User: The target is large ribosomal subunit protein uL24 from the Terrabacteria group.

Target sequence: MMRKIVKGDEVEVIAGRNKGERGTVRKYIVESDRVVIEGVNLVKKHMKQGRARQAGIIEVEAPLHVSNVMLVEPGTDEPTRVGIRKDADGKNERFSKKTGNSIPNPNA

Starting minibinder: EPMISYKDLTVEDVLDFLKEDEGKEIEKAYRELGPAKLFRKYQDSDEDFSVAAWLLYQIYEHRNQ

The predicted pose of the binder on its target:
């Protein structure tokens, strides 16, 4: 099955506290349809002195639901909804619903 | 303050950034559900719980690759 958003895509957040932020998808979490985006939805937590080996700061990109992001189309640098269609060889490909352009798979 | 990667964390490290009773709740849920179901359960909770569940999921994935 071909997903509309995959690891390596450039995306823009379209809702919530991170609206308007962009980054590269680092991970797609299939179990919850969430994505981890480099530099987006950063959360810092201070580790308390106690059982922890050392005090410190943990910073991590927390996942966002995929419905809150849109793919940024290569070439146009514009957010777009993504469709799936057959190419000339009969294989599935992603395409921009805004421009009709093919969207390359960054993992190919 | 030093920055700590999730790759260097233990489960106990994650529990220690929570209040003691919250850490016990997350630890119990982790043992009962495993990391994927724990994340699904807490992903929409307050930031402390959701981030703890997410970190535990990442620690598990890192160690089992």
């Amino acid at each position: 099955m071909m997903r509309k958003i995959v690891k390596g895509d450039e995306v823009e957040v379209i809702a919530g506290r991170n609206k308007g932020e962009r980054g590269t998808v680092r991970k797609y979490i299939v179990e919850s349809d969430r994505v981890v985006i480099e530099g987006v939805n950063l959360v810092k937590k201070h580790m308390k002195q106690g059982r922890a080996r050392q005090a410190g700061i943990i910073e991590v990109e927390a996942p966002l639901h995929v419905s809150n992001v849109m793919l940024v189309e290569p070439g146009t640098d514009e957010p777009t909804r993504v469709g799936i269609r057959k190419d000339a060889d009969g294989k599935n490909e992603r395409f921009s619903k805004k421009t009709g352009n093919s969207i390359p798979n960054p993992n190919a | 303050e030093p920055m700590i990667s999730y790759k260097d964390l233990t489960v106990e490290d994650v529990l220690d950034f929570l209040k003691e009773d919250e850490g016990k709740e997350i630890e119990k849920a982790y043992r009962e559900l495993g990391p994927a179901k724990l994340f699904r359960k807490y992903q929409d909770s307050d930031e402390d719980f959701s981030v703890a569940a997410w970190l535990l999921y990442q620690i598990y994935e890192h160690r089992n690759q």

Model: All structures and binding effects here are computed estimates that await experimental confirmation.

User: The first mutant changes L to R at position 55 and Y to V at position 57, in binder helix 4. L55 grazes target I58 and V60; Y57 hydrogen-bonds to target E31. What does this do to binding?

Model: It is predicted to impair binding severely. No reliable pose emerges, so contacts cannot show which change is responsible.

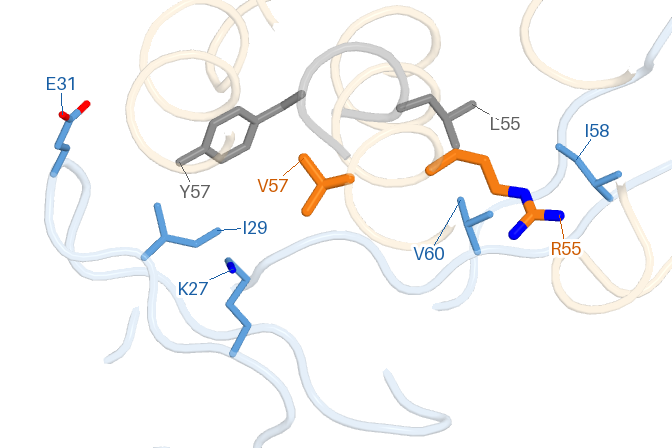
L to R at 55 and Y to V at 57 near target E31, I58 and V60, with old side chains gray, new ones orange and target residues blue. Here and below, any dashes link polar atoms that lie close in one sampled model; the description keeps to bonds found in a majority of the models.

User: What is your verdict on F to L at position 17, in helix 1, where F17 rests against target K45 and M47?

Model: Very favourable; predicted binding rises sharply, making this the baseline. L17 keeps both contacts and adds target I58, suggesting that leucine fits this patch better than a rigid ring.

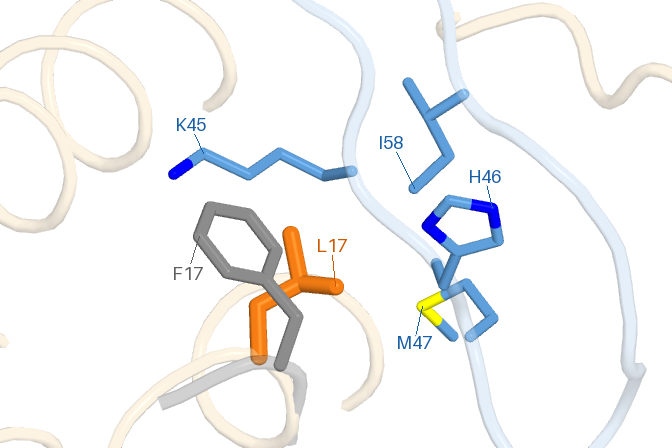
F to L at 17, with target K45, M47 and I58.

User: Take I to V at position 4, F to W at 39 and D to E at 48. Loop residue I4 touches target M47, Q54, G56 and I58; F39, in helix 3, meets target I29 and P63; D48, in helix 4, pairs with target K45. Is this a poorer binder than the baseline?

Model: Yes, it is predicted to be poorer. V4 loses target M47 and W39 loses target I29, while E48 keeps the salt bridge. Either lost hydrophobic contact could matter.

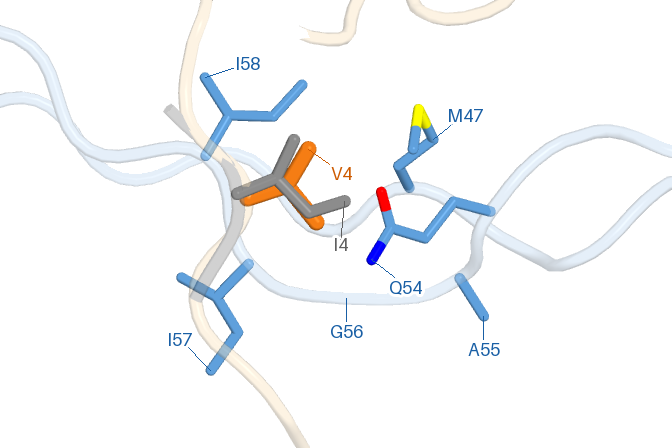
I to V at 4, with target M47, Q54 and I58.

User: Is the binder improved by R to L at position 40 and W to H at 54? R40, in helix 3, skims target E31. W54, in helix 4, covers target K27, I29, V36 and P63 and hydrogen-bonds to the target E61 backbone.

Model: It appears not; modelled binding worsens greatly. L40 touches target E31. H54 keeps the hydrogen bond but loses target K27, I29 and P63, perhaps because its ring is too small to span them.

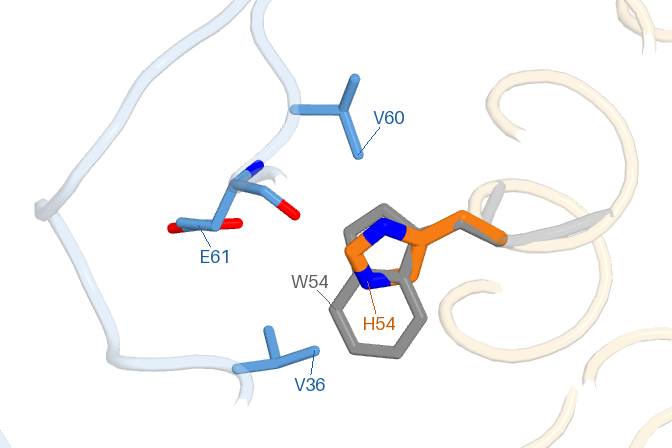
W to H at 54, with target V36, V60 and E61, the old binder overlaid on the new pose.

User: Does D to E at position 13 gain affinity? D13, in helix 1, touches target M47.

Model: No, predicted affinity is about unchanged, so the baseline stays. E13 instead meets target A52 and hydrogen-bonds to the target R53 backbone, apparently an even trade.

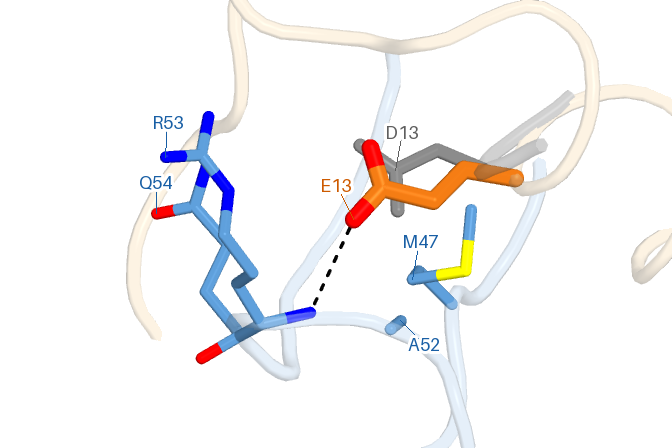
D to E at 13, with target M47, A52 and R53.

User: Should R to L at position 40, A to P at 53 and W to F at 54 go into affinity maturation? R40 skims target E31, A53 has no steady partner, and W54 covers the patch around target V36.

Model: No; they are predicted to undermine binding badly, leaving no dependable pose. Proline may distort helix 4, and phenylalanine lacks tryptophan's hydrogen-bond donor, but neither effect is isolated.

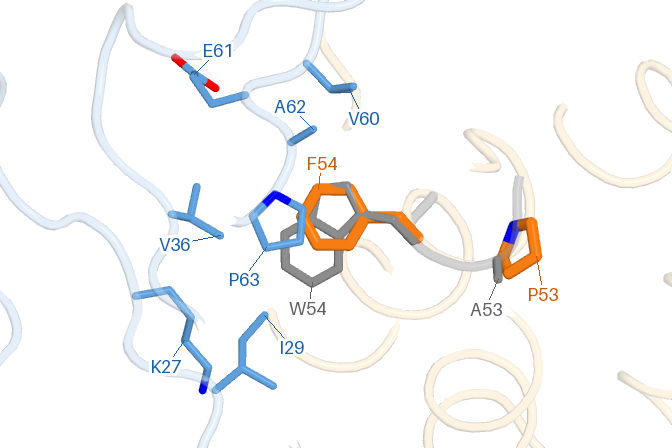
W to F at 54 and A to P at 53, near target I29, V36 and P63.

User: Explain the effect of I to E at position 4 with Q to Y at 43. I4 lies against target M47 and I58; Q43, in helix 3, hydrogen-bonds to target S32 and R34.

Model: Computed binding is greatly impaired, and the binder cannot be placed confidently. A charge on a hydrophobic patch, or lost hydrogen bonds, might be responsible.

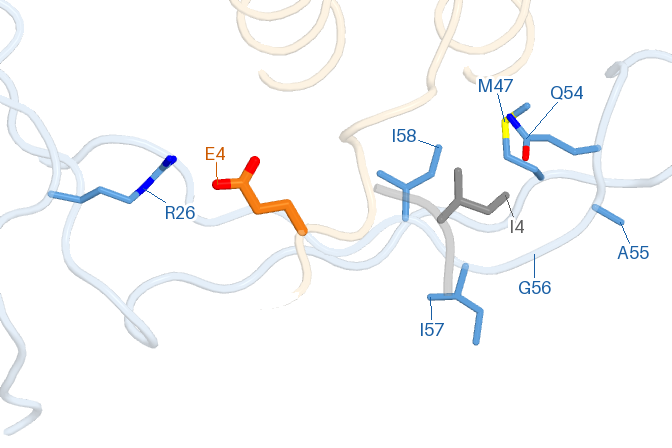
I to E at 4, overlaid on the earlier pose, near target M47 and I58.

User: How would you judge F to Y at position 39 with R to L at 40? F39 contacts target I29 and P63; R40 hardly reaches target E31.

Model: Favourably; predicted binding goes up, and both join the baseline. Y39 only brushes the target, while L40 settles against target E31. That hints that leucine helps, though the changes are not separated.

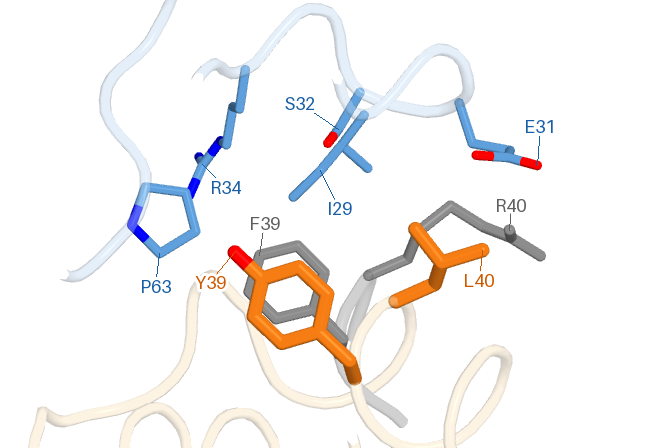
F to Y at 39 and R to L at 40, with target I29, E31 and P63.

User: Consider D to F at position 13, L to I at 17 and L to M at 55. D13 now only grazes the target, L17 contacts target K45, M47 and I58, and L55 meets target I58 and V60. Is this mutant poorer?

Model: Yes, far poorer in the predictions. F13 reaches target M47 and M55 keeps its partners, but I17 retains only target K45. Isoleucine's branching near the backbone may fit badly there.

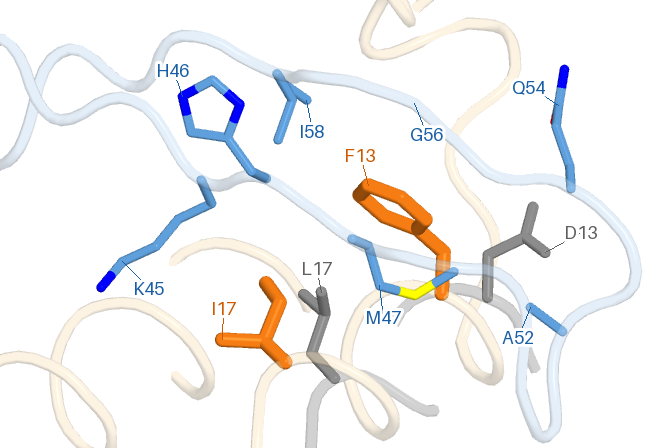
D to F at 13 and L to I at 17, with target K45, M47 and I58.

User: Do I to M at position 4 and V to M at 51 improve the binder? I4 sits against target M47, Q54, G56 and I58; V51, in helix 4, against target V43 and K45.

Model: It appears not; computed binding worsens. M4 trades target Q54 for R53 and M51 keeps its partners, but binder L17 loses target K45 and I58. The longer side chains may unsettle neighbouring packing.

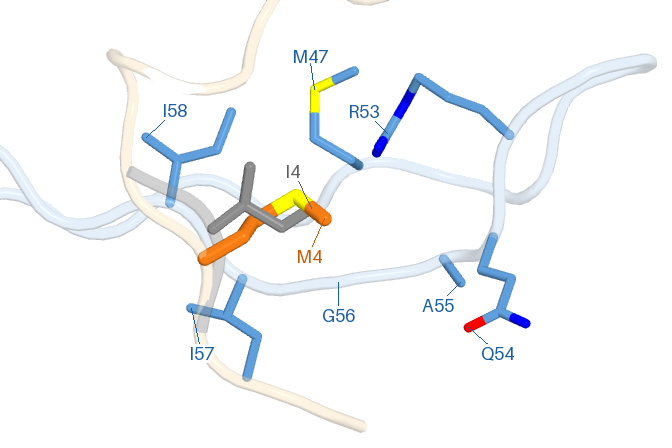
I to M at 4, with target M47, R53 and I58.

User: Is L to F at position 17 a gain-of-affinity change? L17 touches target K45, M47 and I58.

Model: No, it sharply reduces predicted affinity. F17 merely brushes target K45 and H46, reinforcing the inference that this site needs leucine's shape.

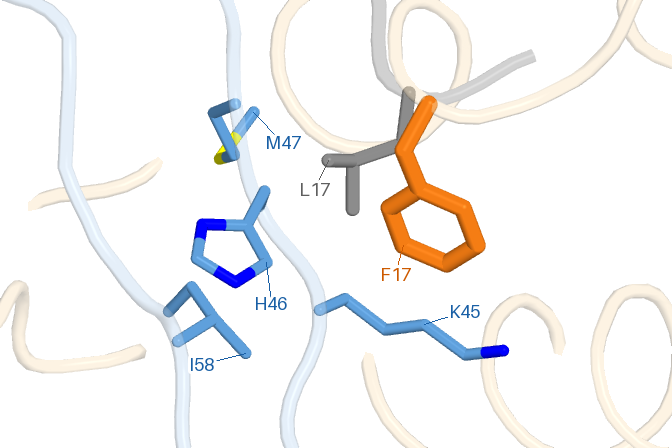
L to F at 17, with target K45, H46, M47 and I58.

User: Should D to Y at position 44 and V to D at 51 be carried forward? Loop residue D44 forms a salt bridge with target R34; V51 contacts target V43 and K45.

Model: No; they seem to undermine modelled binding. Y44 loses the bridge. D51 pairs with target K45, but binder E47 stops doing so, so the new bridge may merely replace another.

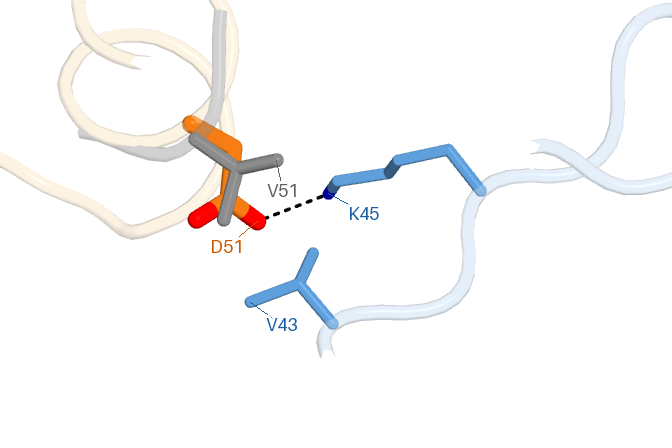
V to D at 51, with target V43 and K45.

User: What happens with I to F at position 4, D to V at 16 and W to P at 54? I4 adjoins target M47 and I58, D16 in helix 1 pairs with target R51, and W54 covers the patch around target V36.

Model: Predicted binding falls steeply, with no trustworthy pose. Proline removes the large ring and may disrupt helix 4, though the other changes could contribute.

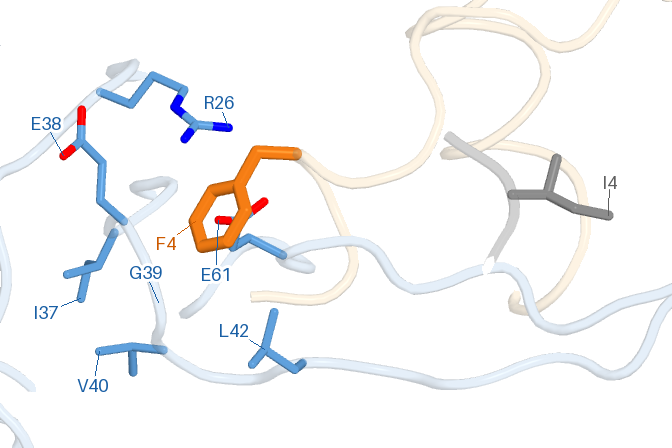
I to F at 4, overlaid on the earlier pose, with target R26, I37 and V40.

User: What is the verdict on D to Y at position 44 alone, given D44's bridge to target R34?

Model: Unfavourable; computed binding goes down. Y44 only skims target S32 and R34. Binder Y39 gains a hydrogen bond to that arginine, apparently too little to replace the charge pair.

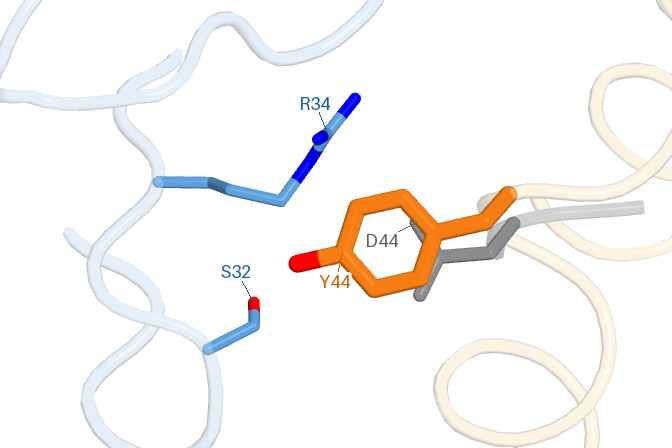
D to Y at 44, with target S32 and R34.

User: Does E to Q at position 61 make a poorer binder? Binder E61, in helix 4, forms a salt bridge with target K27.

Model: No, a roughly equivalent one by prediction, and the baseline stays. Q61 hydrogen-bonds to target K27, so a neutral polar partner seems sufficient.

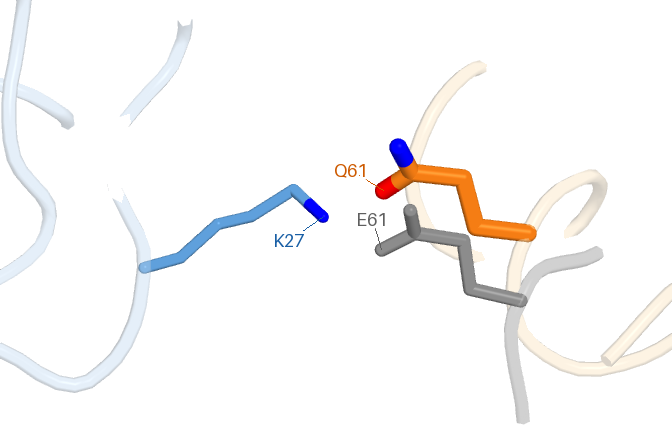
E to Q at 61, with target K27.

User: Is the binder improved by E to Q at position 1, A to I at 36 and Y to F at 39? Terminal E1 hydrogen-bonds to target H46 and touches target I57. A36, in helix 3, lacks steady contacts, and Y39 brushes target I29, R34 and P63.

Model: It appears so; predicted binding improves, and this becomes the baseline. Q1 keeps only target I57, I36 reaches target E31, and F39 rests on target I29 and P63. Closer packing along helix 3 is plausible, but no single change can be credited.

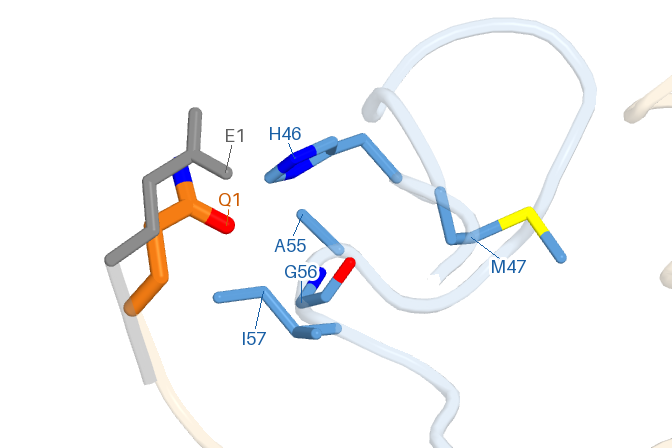
E to Q at 1, with target H46 and I57.

User: Does E to D at position 47 raise affinity? E47, in helix 4, bridges to target R17 and K45 and touches target V43.

Model: No, it reduces expected affinity. D47 holds no steady contact, probably because it is too short to reach either charge.

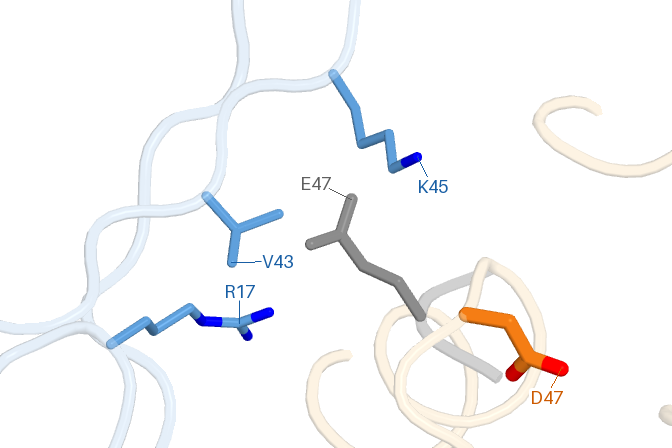
E to D at 47, with target R17, V43 and K45.

User: Do L to V at position 9 and F to D at 39 belong in affinity maturation? Loop residue L9 touches target I58; F39 meets target I29 and P63.

Model: No; they are predicted to weaken binding greatly. V9 keeps its contact, though binder L17 loses target I58. D39 swaps hydrophobic packing for a salt bridge with target R34, likely a poor exchange.

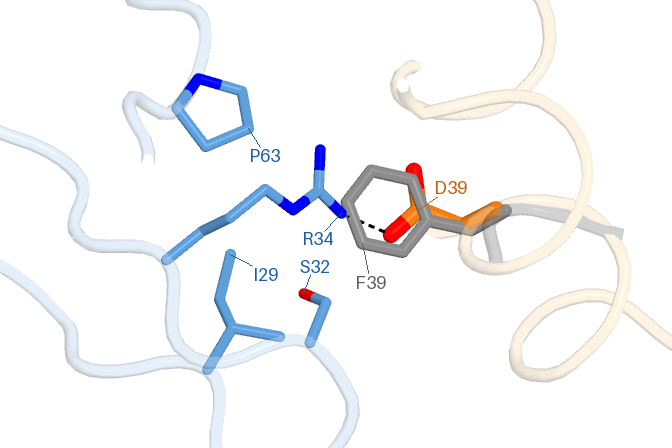
F to D at 39, with target I29, R34 and P63.

User: Explain what Q to Y at position 1 and Q to R at 58 do. Q1 touches target I57; Q58, in helix 4, grazes target V60.

Model: They strongly impair modelled binding. Y1 keeps target I57, and R58 only brushes target V36, V60 and E61. These contacts do not explain the drop.

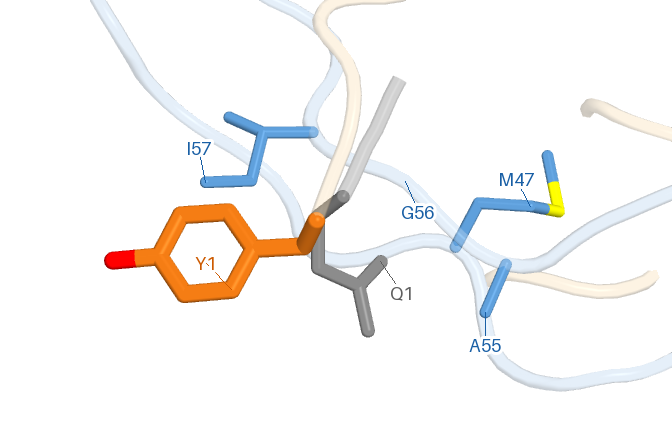
Q to Y at 1, with target G56 and I57.

User: Which design is best overall, and what does this target want?

Model: The best carries F to L at position 17, R to L at 40, E to Q at 1 and A to I at 36, with F39 restored. It is predicted to bind far better than the start, with a confidently modelled interface.

Its sequence: QPMISYKDLTVEDVLDLLKEDEGKEIEKAYRELGPIKLFLKYQDSDEDFSVAAWLLYQIYEHRNQ

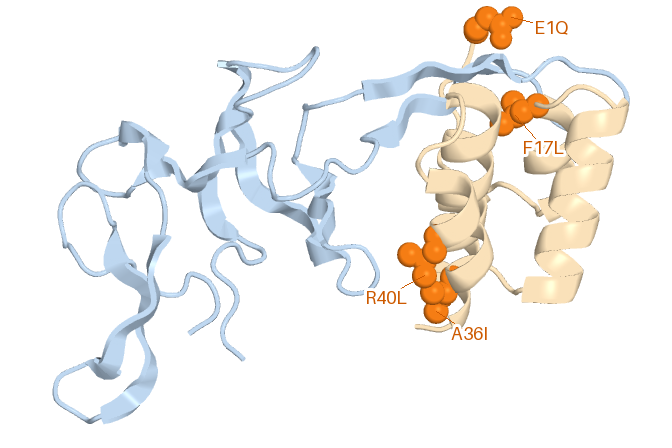
The final complex, with the target pale blue, the binder pale orange and side chains that differ from the start as orange spheres.

The predictions favor closely fitted hydrophobic side chains on two patches. Around target M47 and I58, binder L17 is the best-supported choice, alongside I4, whose backbone pairs with target I57. Around target I29, V36 and P63, they favor binder W54 and F39, with I36 and L40 against nearby target E31, although that evidence comes from combined changes.

They also favor acids that reach the target's basic residues: binder D44 for target R34, and the longer E47 for target R17 and K45. Binder positions 13 and 61 tolerate conservative polar changes. The predictions argue against phenylalanine at 17, tyrosine at 44 and aspartate at 47 and, less certainly, against charges at 4 or 39, smaller residues at 54 and proline in helix 4.